A phenylalanine on a helix, flanked by glutamines, marked the site studied here on the FAD-binding PCMH-type domain of UDP-N-acetylenolpyruvoylglucosamine reductase from Chlamydia felis. The binder was a nanobody. All structures, and every verdict on whether binding rose, fell or held steady, came from computation rather than measurement.

Target sequence: RIGGPANYFKEVNSAEEAQQVIQFLYSQNYPFIIVGKGSNCLFDDQGFDGFVLYNNIQKKEFLSETTIKVYSGMSFSFLGKTLSSSGYSGLEFAVGIPGSVGGAVFMNAGIGNQDIASAIESVEAINSNGDIISYQAAELEFGYRRSRFQNSKEFILSATFRLSKS

Starting nanobody: QVQLQESGGGLVQPGGSLRLSCAASGSISSFIATGWYRQPPGKQREWVATIFSVGLKFYADSVKGRFAISRDNAKNTVYLQMNDLKPEDTAVYYCNAYKRGRDSWGQGTQVTVSS

This is the structural model for those sequences.
């Protein structure tokens, strides 16, 4: 339970940690959920009976002048503010969205007519075997507040976004 | 295929301690996870503790704070230090090593906690 002893709550700080833990939990058929920044993770005694993995993998990297890879533990709103302040457009809507990049991808988060789907190029996820799989935007099955990840227990590792310099 | 041999079980009074060892016939450094399971009398095998090669350790709620898992890659051995033992800890304890798509199991060692 998340509100009790920390045995079921573990912080994950690297891709390697995530790969080993996810692979193990699947191999043993243990239930788990992934939570991130800004999540309310309070459970009572009759709440979630399994592992709660806190995603704390935080880093970002420009792959080109207009393409940025962001790890899923980053704050989405802070990312949006930082990029806008540096003269990039494409993720301004993120400023109004609480939570992590991973959570935003999971829900196809958005405001108005902009959402993750409008800016995303690709996502890396960790599958049940511990392999890192890259999904192009068309493979993510985005819809209103939906993504492929709601039907899988893949760990969203990173997202690559298209940007414009303005 | 690696072979696992448990040792260190026995009879102990409530409140006592035991240290279980699991010796592997080959390198354990390549295994993603190594750990301990137990089968109490008349019950199904249940998970006890796991140590990952990256150093993370997970414990079942029933043993947290009382048991400590560790591993020594140079000796190819996994340990379970069991403190403050209770009658409900009575079980056959099994060592497990997991590597992508494969589990290796030991034959088990009996732990009996009885006054």
């Amino acid at each position: 339970r998340i509100g009790g002893p920390a045995n079921y709550f573990k912080e994950v700080n690297s891709a390697e940690e995530a790969q080993q833990v996810i692979q193990f939990l699947y191999s043993q058929n243990y239930p788990f959920i992934i939570v991130g920044k800004g999540s309310n993770c309070l459970f009572d005694d009759q709440g979630f009976d399994g592992f709660v993995l806190y995603n704390n993998i935080q880093k970002k990297e420009f792959l080109s002048e207009t393409t940025i890879k962001v790890y899923s533990g980053m704050s989405f709103s802070f990312l949006g503010k930082t990029l806008s302040s540096s003269g990039y457009s494409g993720l301004e809507f993120a400023v109004g969205i609480p939570g992590s990049v991973g959570g935003a991808v999971f829900m196809n988060a958005g405001i108005g007519n902009q959402d993750i789907a409008s800016a995303i190029e690709s996502v890396e996820a960790i599958n049940s075997n511990g392999d890192i799989i890259s999904y192009q935007a068309a493979e993510l099955e985005f819809g209103y507040r939906r993504s492929r990840f709601q039907n899988s227990k893949e760990f969203i590792l990173s997202a690559t976004f298209r940007l414009s310099k303005s | 295929q690696v072979q696992l041999q448990e040792s260190g079980g026995g009879l102990v009074q409530p409140g006592g301690s035991l240290r279980l060892s699991c010796a592997a016939s080959g390198s354990i450094s390549s295994f993603i996870a190594t750990g301990w399971y137990r089968q109490p009398p008349g019950k199904q095998r249940e998970w006890v503790a796991t140590i990952f090669s990256v150093g993370l350790k997970f414990y079942a709620d029933s043993v947290k704070g009382r048991f400590a898992i560790s591993r020594d890659n140079a000796k190819n051995t996994v340990y379970l230090q069991m403190n403050d033992l209770k009658p409900e800890d009575t079980a056959v304890y099994y060592c497990n090593a997991y590597k992508r798509g494969r589990d290796s199991w030991g034959q088990g060692t009996q732990v009996t906690v009885s006054s």

Residues were numbered sequentially along each chain, not by an antibody scheme. That phenylalanine, target F24, met the binder's A33, T50 and F52, while S53 and V54 of CDR2 hydrogen-bonded to target Q20. Each round made substitutions in the reference, the best nanobody so far, which at first was the starting design.

Round 1 changed I to V at position 32, F to W at position 52 and V to P at position 54. I32 had rested against target Q20 and Q23, F52 against target Q20, V21 and F24, and V54 against target E16, E17 and Q20. Predicted affinity decreased sharply, and the set was dropped. No reliable complex emerged. Tryptophan may have crowded the helix, or proline distorted the loop, but the effects could not be separated.

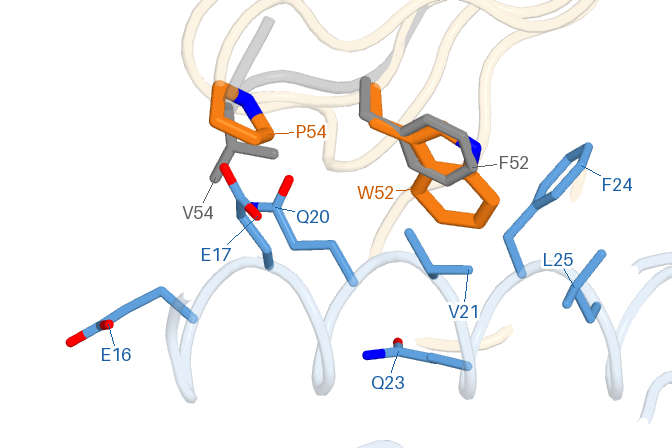
F to W at position 52 and V to P at position 54 are overlaid on the reference pose, with old side chains gray, new ones orange and target residues, including E17, Q20 and F24, blue. Throughout, dashed lines are the polar contacts of just the one model drawn; some don't hold up in repeat predictions, and the text doesn't count them.

Round 2 substituted I to T at position 32, the CDR1 residue lying on target Q20 and Q23. The variant was predicted to bind far worse and was discarded. It could not be placed with confidence; perhaps this reference depended on isoleucine's larger nonpolar surface.

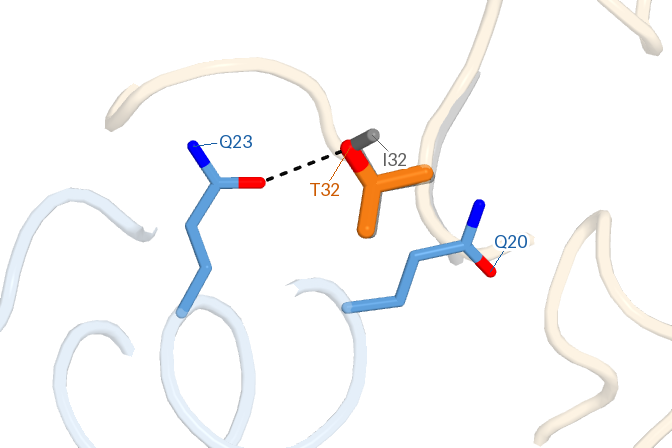
I to T at position 32 is shown beside target Q20 and Q23.

Round 3 combined T to D at position 50, F to G at position 52 and V to A at position 54. Together, the old residues had covered the target helix from E16 to F24. Predicted binding was weaker, so the reference stood. The pose was uncertain, though lost packing or a charge beside target F24 could have contributed.

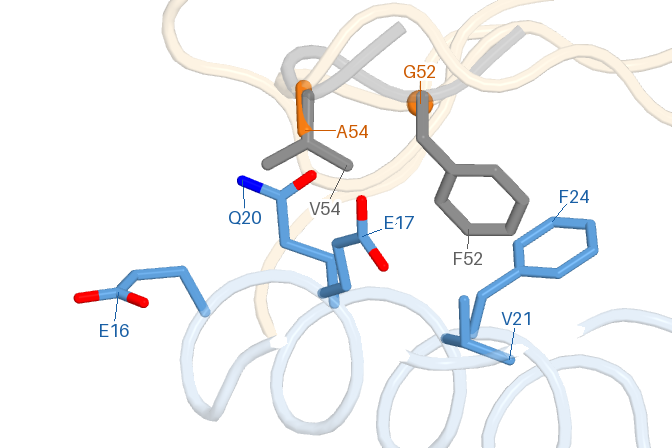
F to G at position 52 and V to A at position 54 are overlaid on the reference pose near target E16, E17, Q20, V21 and F24.

In round 4, L to E at position 56 replaced a CDR2 leucine that touched target E17. This was computed to be highly unfavorable and was rejected. No dependable pose resulted, but repulsion between the new carboxylate and target E17 was a plausible cause.

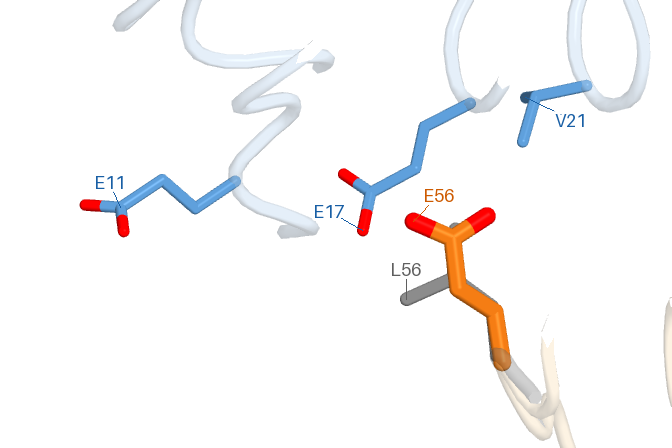
L to E at position 56 is overlaid on the reference pose near target E11, E17 and V21.

Round 5 changed D to N at position 103 in CDR3, where aspartate had only grazed target Q28. Predicted affinity increased, and the variant became the reference. N103 formed a hydrogen bond with that glutamine. An amide can both donate and accept hydrogen bonds, whereas a carboxylate only accepts, which probably made asparagine the better partner.

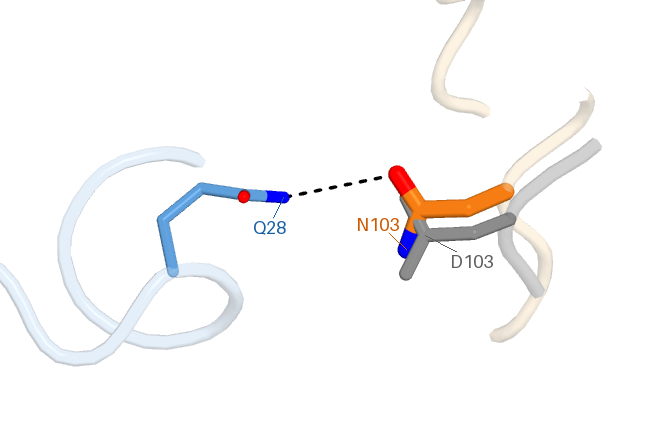
D to N at position 103 appears next to target Q28.

Round 6 brought together A to R at position 33, L to F at position 56 and Y to K at position 98. A33 had contacted target F24, L56 target E17, and Y98 target Q23, F24 and S27. Predicted binding was much weaker, and none was kept. Without a trustworthy pose, long charged side chains near the target's aromatic ring were only a suspected cause.

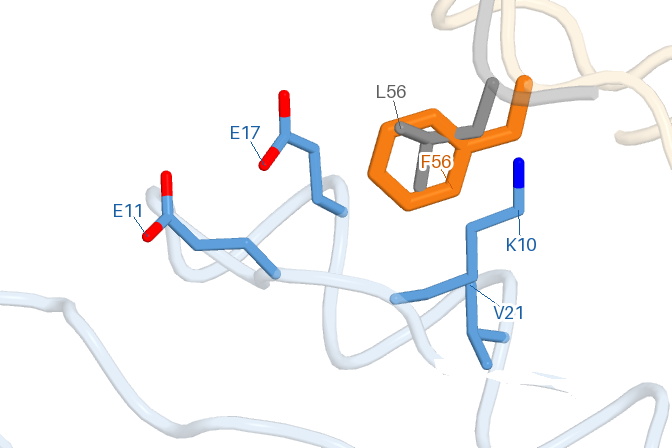
L to F at position 56 is drawn with target K10, E11, E17 and V21.

Round 7 substituted R to K at position 100, where arginine had formed a salt bridge with target D131. Predicted affinity was essentially unchanged, and arginine stayed. Lysine preserved the bridge, suggesting that either positive side chain sufficed, although binder W47 lost contact with target Y30.

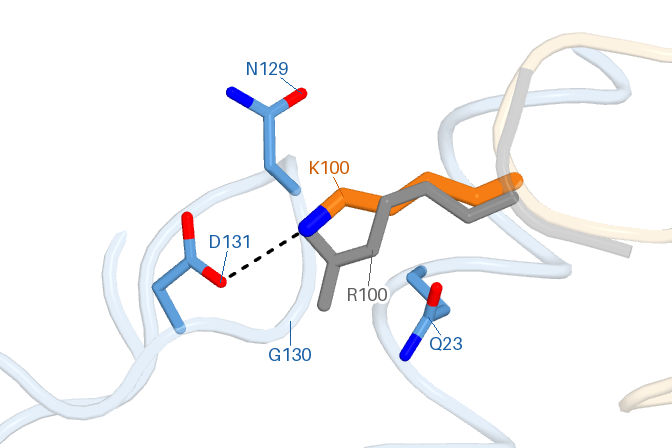
R to K at position 100 is shown with target Q23, N129, G130 and D131.

In round 8, Y to D at position 59 altered a residue that merely brushed target Y8. The variant was predicted to bind about as well and was not adopted. Aspartate made similarly marginal contact, so this side chain probably contributed little.

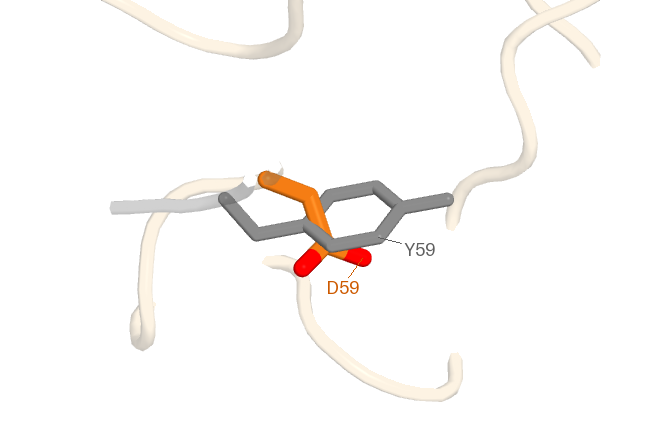
Y to D at position 59 is shown with no target residue near enough to draw.

Round 9 changed S to W at position 53, Y to S at position 59 and Y to N at position 98. S53 had hydrogen-bonded to target Q20, Y59 had skimmed target Y8, and Y98 had lain against target Q23, F24 and S27. The combination was computed to be very unfavorable and was dropped. Its placement was unresolved; bulk at 53 or lost packing at 98 might have been responsible.

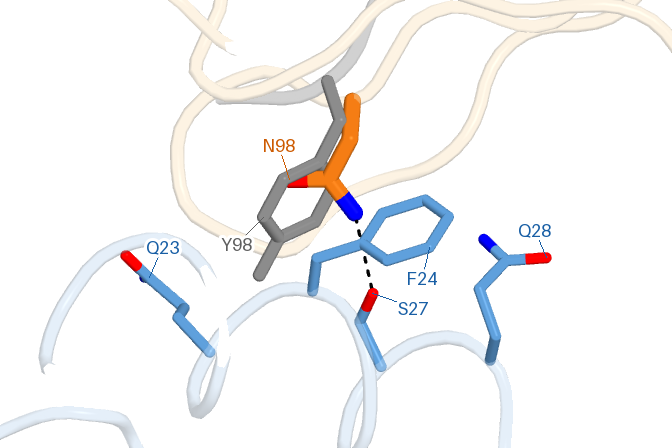
Y to N at position 98 appears with target Q23, F24, S27 and Q28.

Round 10 made the substitution R to G at position 100, the partner of target D131. The modelled interface deteriorated, leaving the reference in place. Glycine lost the salt bridge and scarcely reached target Q23, from which binder I32 also withdrew. Alongside the lysine result, this suggested that positive charge was useful here.

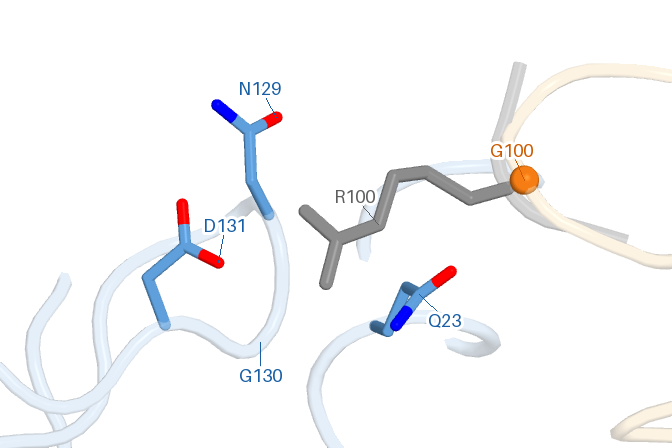
R to G at position 100 is drawn near target Q23, N129, G130 and D131.

Round 11 changed A to Q at position 33, where alanine's methyl group met target F24. Predicted affinity decreased steeply, so alanine remained. No convincing pose was found, but the space beside the ring was probably too tight for a long polar side chain.

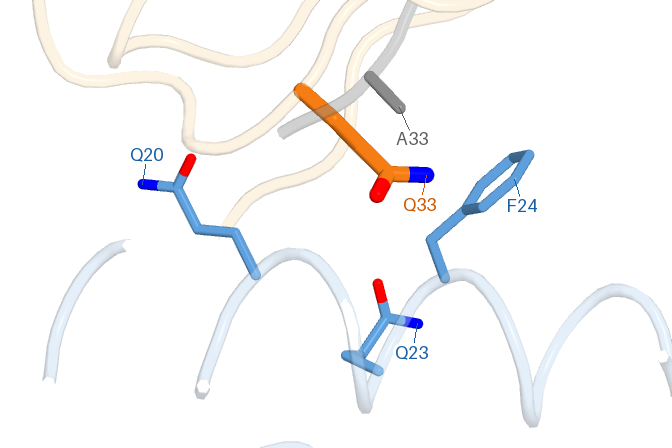
A to Q at position 33 is shown beside target Q20, Q23 and F24.

In round 12, I to H at position 32 replaced the isoleucine against target Q20 and Q23. Predicted binding was far weaker, and histidine was rejected. The bound arrangement was uncertain; a rigid ring may have fitted poorly between the glutamines.

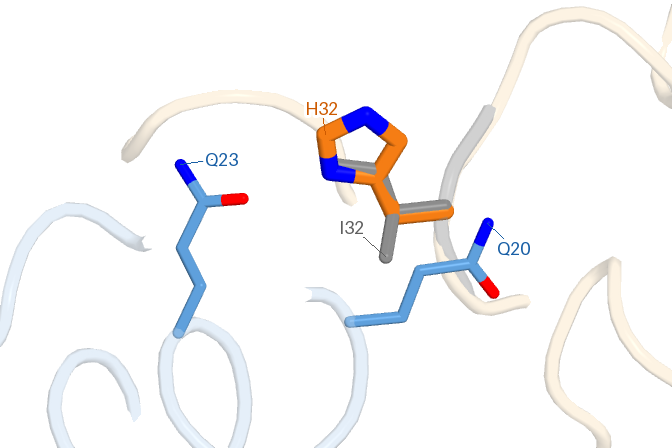
I to H at position 32 appears with target Q20 and Q23.

Round 13 substituted S to N at position 53, whose hydroxyl had hydrogen-bonded to target Q20. The variant was predicted to bind worse and was set aside. N53 bonded to that glutamine only through the backbone, suggesting that the shorter serine positioned its polar group better.

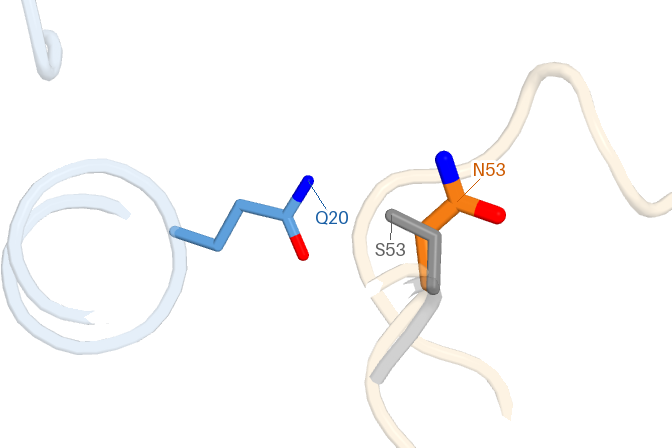
S to N at position 53 is drawn next to target Q20.

Round 14 changed Y to L at position 98, where tyrosine had leaned on target Q23, F24 and S27. Predicted affinity increased greatly, making this the reference, with N103 retained. Leucine still touched target F24 and S27. Binder W47 gained contact with target F24, and Y59 a backbone hydrogen bond to target K10, while I32 parted from target Q23 and A33 from target F24. A smaller aliphatic side chain may have let the nanobody settle more comfortably around the ring.

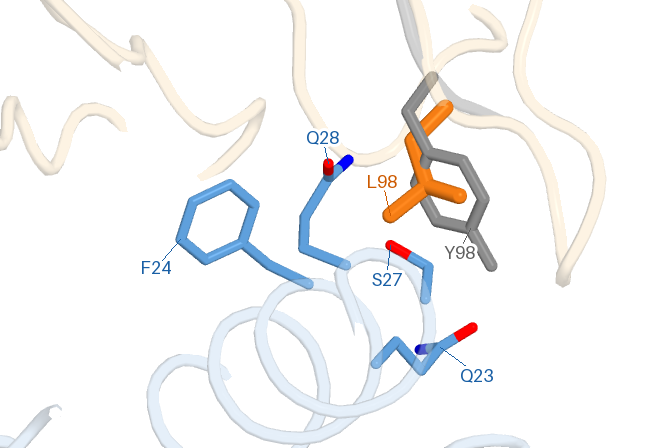
Y to L at position 98 is shown with target Q23, F24, S27 and Q28.

Round 15 combined S to G at position 53, L to F at position 98 and N to D at position 103. S53 and N103 had hydrogen-bonded to target Q20 and Q28 respectively, and L98 had touched target F24 and S27. The modelled interface deteriorated severely, and the reference held. G53 kept only its backbone bond, D103 hardly reached target Q28, and F98 retained leucine's partners. Among other shifts, binder W47 left target F24 and A33 returned to it. Lost hydrogen bonds and restored aromatic bulk could both have mattered.

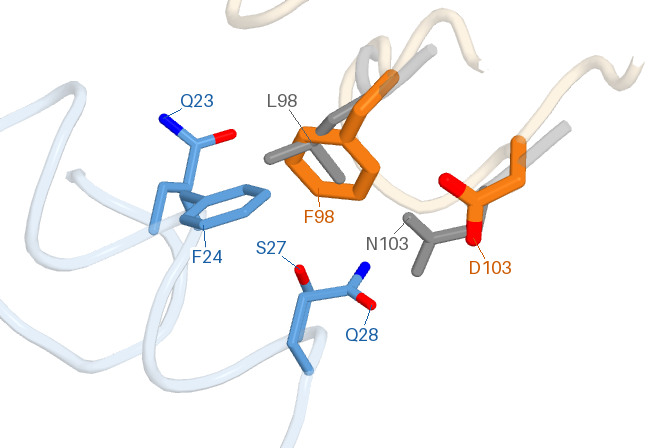
L to F at position 98 and N to D at position 103 appear beside target Q23, F24, S27 and Q28.

Round 16 combined I to T at position 32, T to M at position 34 and F to M at position 58. I32 had touched target Q20, T34 had lacked any consistent target contact, and F58 had rested on target K10 and V21. Predicted binding was stronger, and all three entered the reference.

T32 touched target Q20 and Q23, hydrogen-bonding to the latter, M58 lay against target K10 and F24, and M34 still had no regular partner. Binder L56 reached target K10 and N103 bonded to target S27, while R100 lost its salt bridge and Y59 its bond to target K10. No single substitution could take the credit. Threonine at 32 had been very unfavorable alone in round 2, so its effect apparently depended on the surrounding sequence.

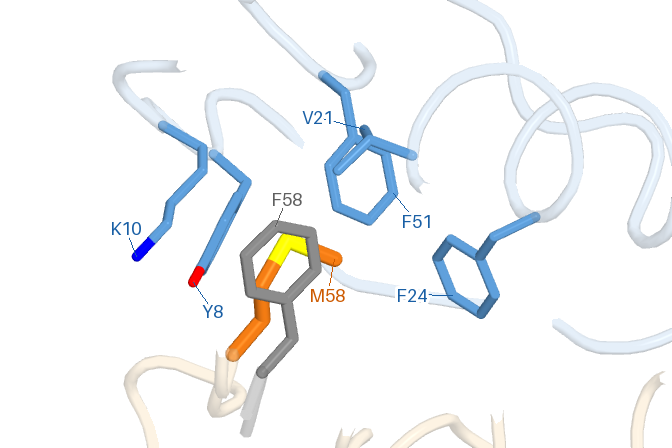
F to M at position 58 is drawn with target Y8, K10, V21, F24 and F51.

Round 17 changed F to L at position 52, whose ring had spanned target Q20, V21 and F24. This was computed to be strongly unfavorable and was not kept. Leucine reached target Q20 and V21 but missed F24. Binder L98 also lost target Q23, and N103 its bonds to target S27, although W47 regained target Y30. Hydrophobicity alone seemed insufficient without phenylalanine's reach and flat shape.

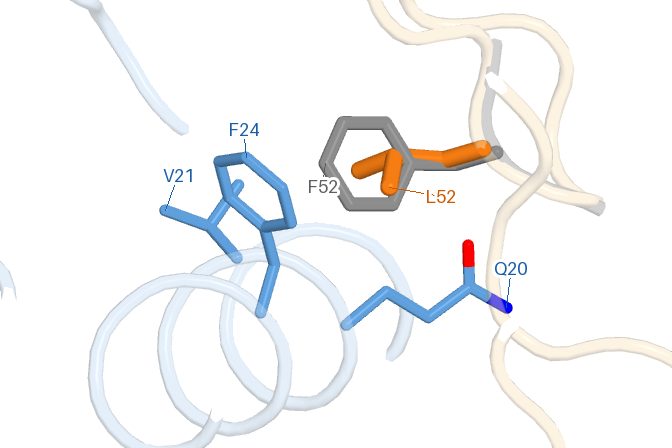
F to L at position 52 is shown against target Q20, V21 and F24.

In round 18, M to D at position 58 replaced the methionine touching target K10 and F24. Predicted affinity decreased sharply, and methionine stayed. Aspartate touched target K10 without forming a salt bridge and lost target F24, while binder N103 lost a hydrogen bond to target S27. Despite the nearby lysine, this position appeared to need a long nonpolar side chain.

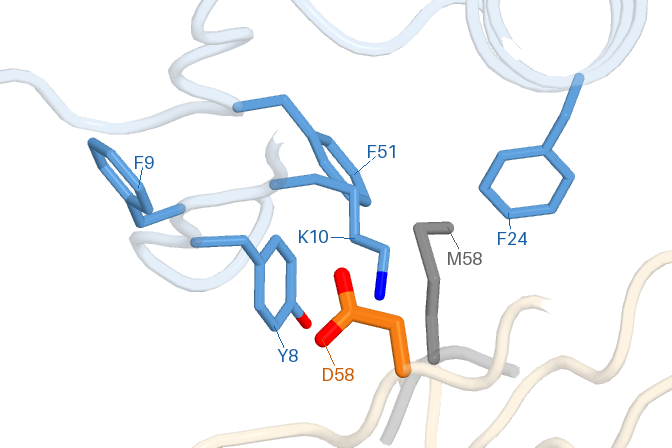
M to D at position 58 appears among target Y8, F9, K10, F24 and F51.

The best design overall came from round 16. It carried T32, M34, M58, L98 and N103, had a confidently modelled interface, and was predicted to bind far better than the start.

Final nanobody: QVQLQESGGGLVQPGGSLRLSCAASGSISSFTAMGWYRQPPGKQREWVATIFSVGLKMYADSVKGRFAISRDNAKNTVYLQMNDLKPEDTAVYYCNALKRGRNSWGQGTQVTVSS

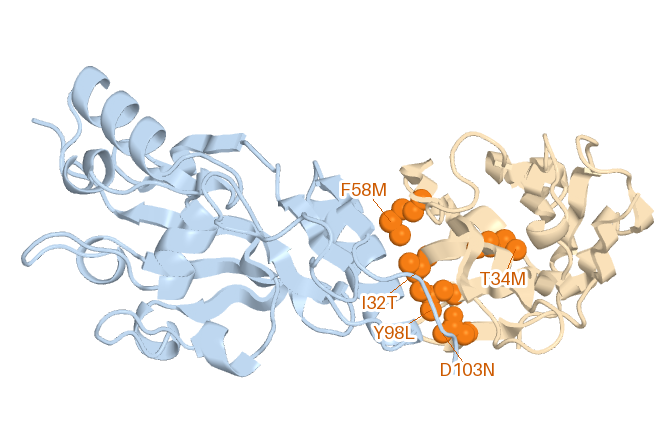
The whole final complex is shown with the target pale blue, the binder pale orange and side chains that differ from the start as orange spheres.

The predictions favored a largely nonpolar enclosure for target F24, built from binder W47, T50, F52, M58 and L98. Position 52 did best with phenylalanine, 58 with a sizeable hydrophobic residue, and 98 with leucine rather than tyrosine. Around this core they favored neutral hydrogen-bonding partners: serine at 53 for target Q20, asparagine at 103 for target S27 and Q28, and, only in the later setting, threonine at 32 for target Q23. Positive charge at 100 seemed helpful while its salt bridge lasted, and position 59 tolerated aspartate. The predictions argued against acidic residues at 56, 58 and 103, histidine at 32, and longer polar side chains at 33 and 53.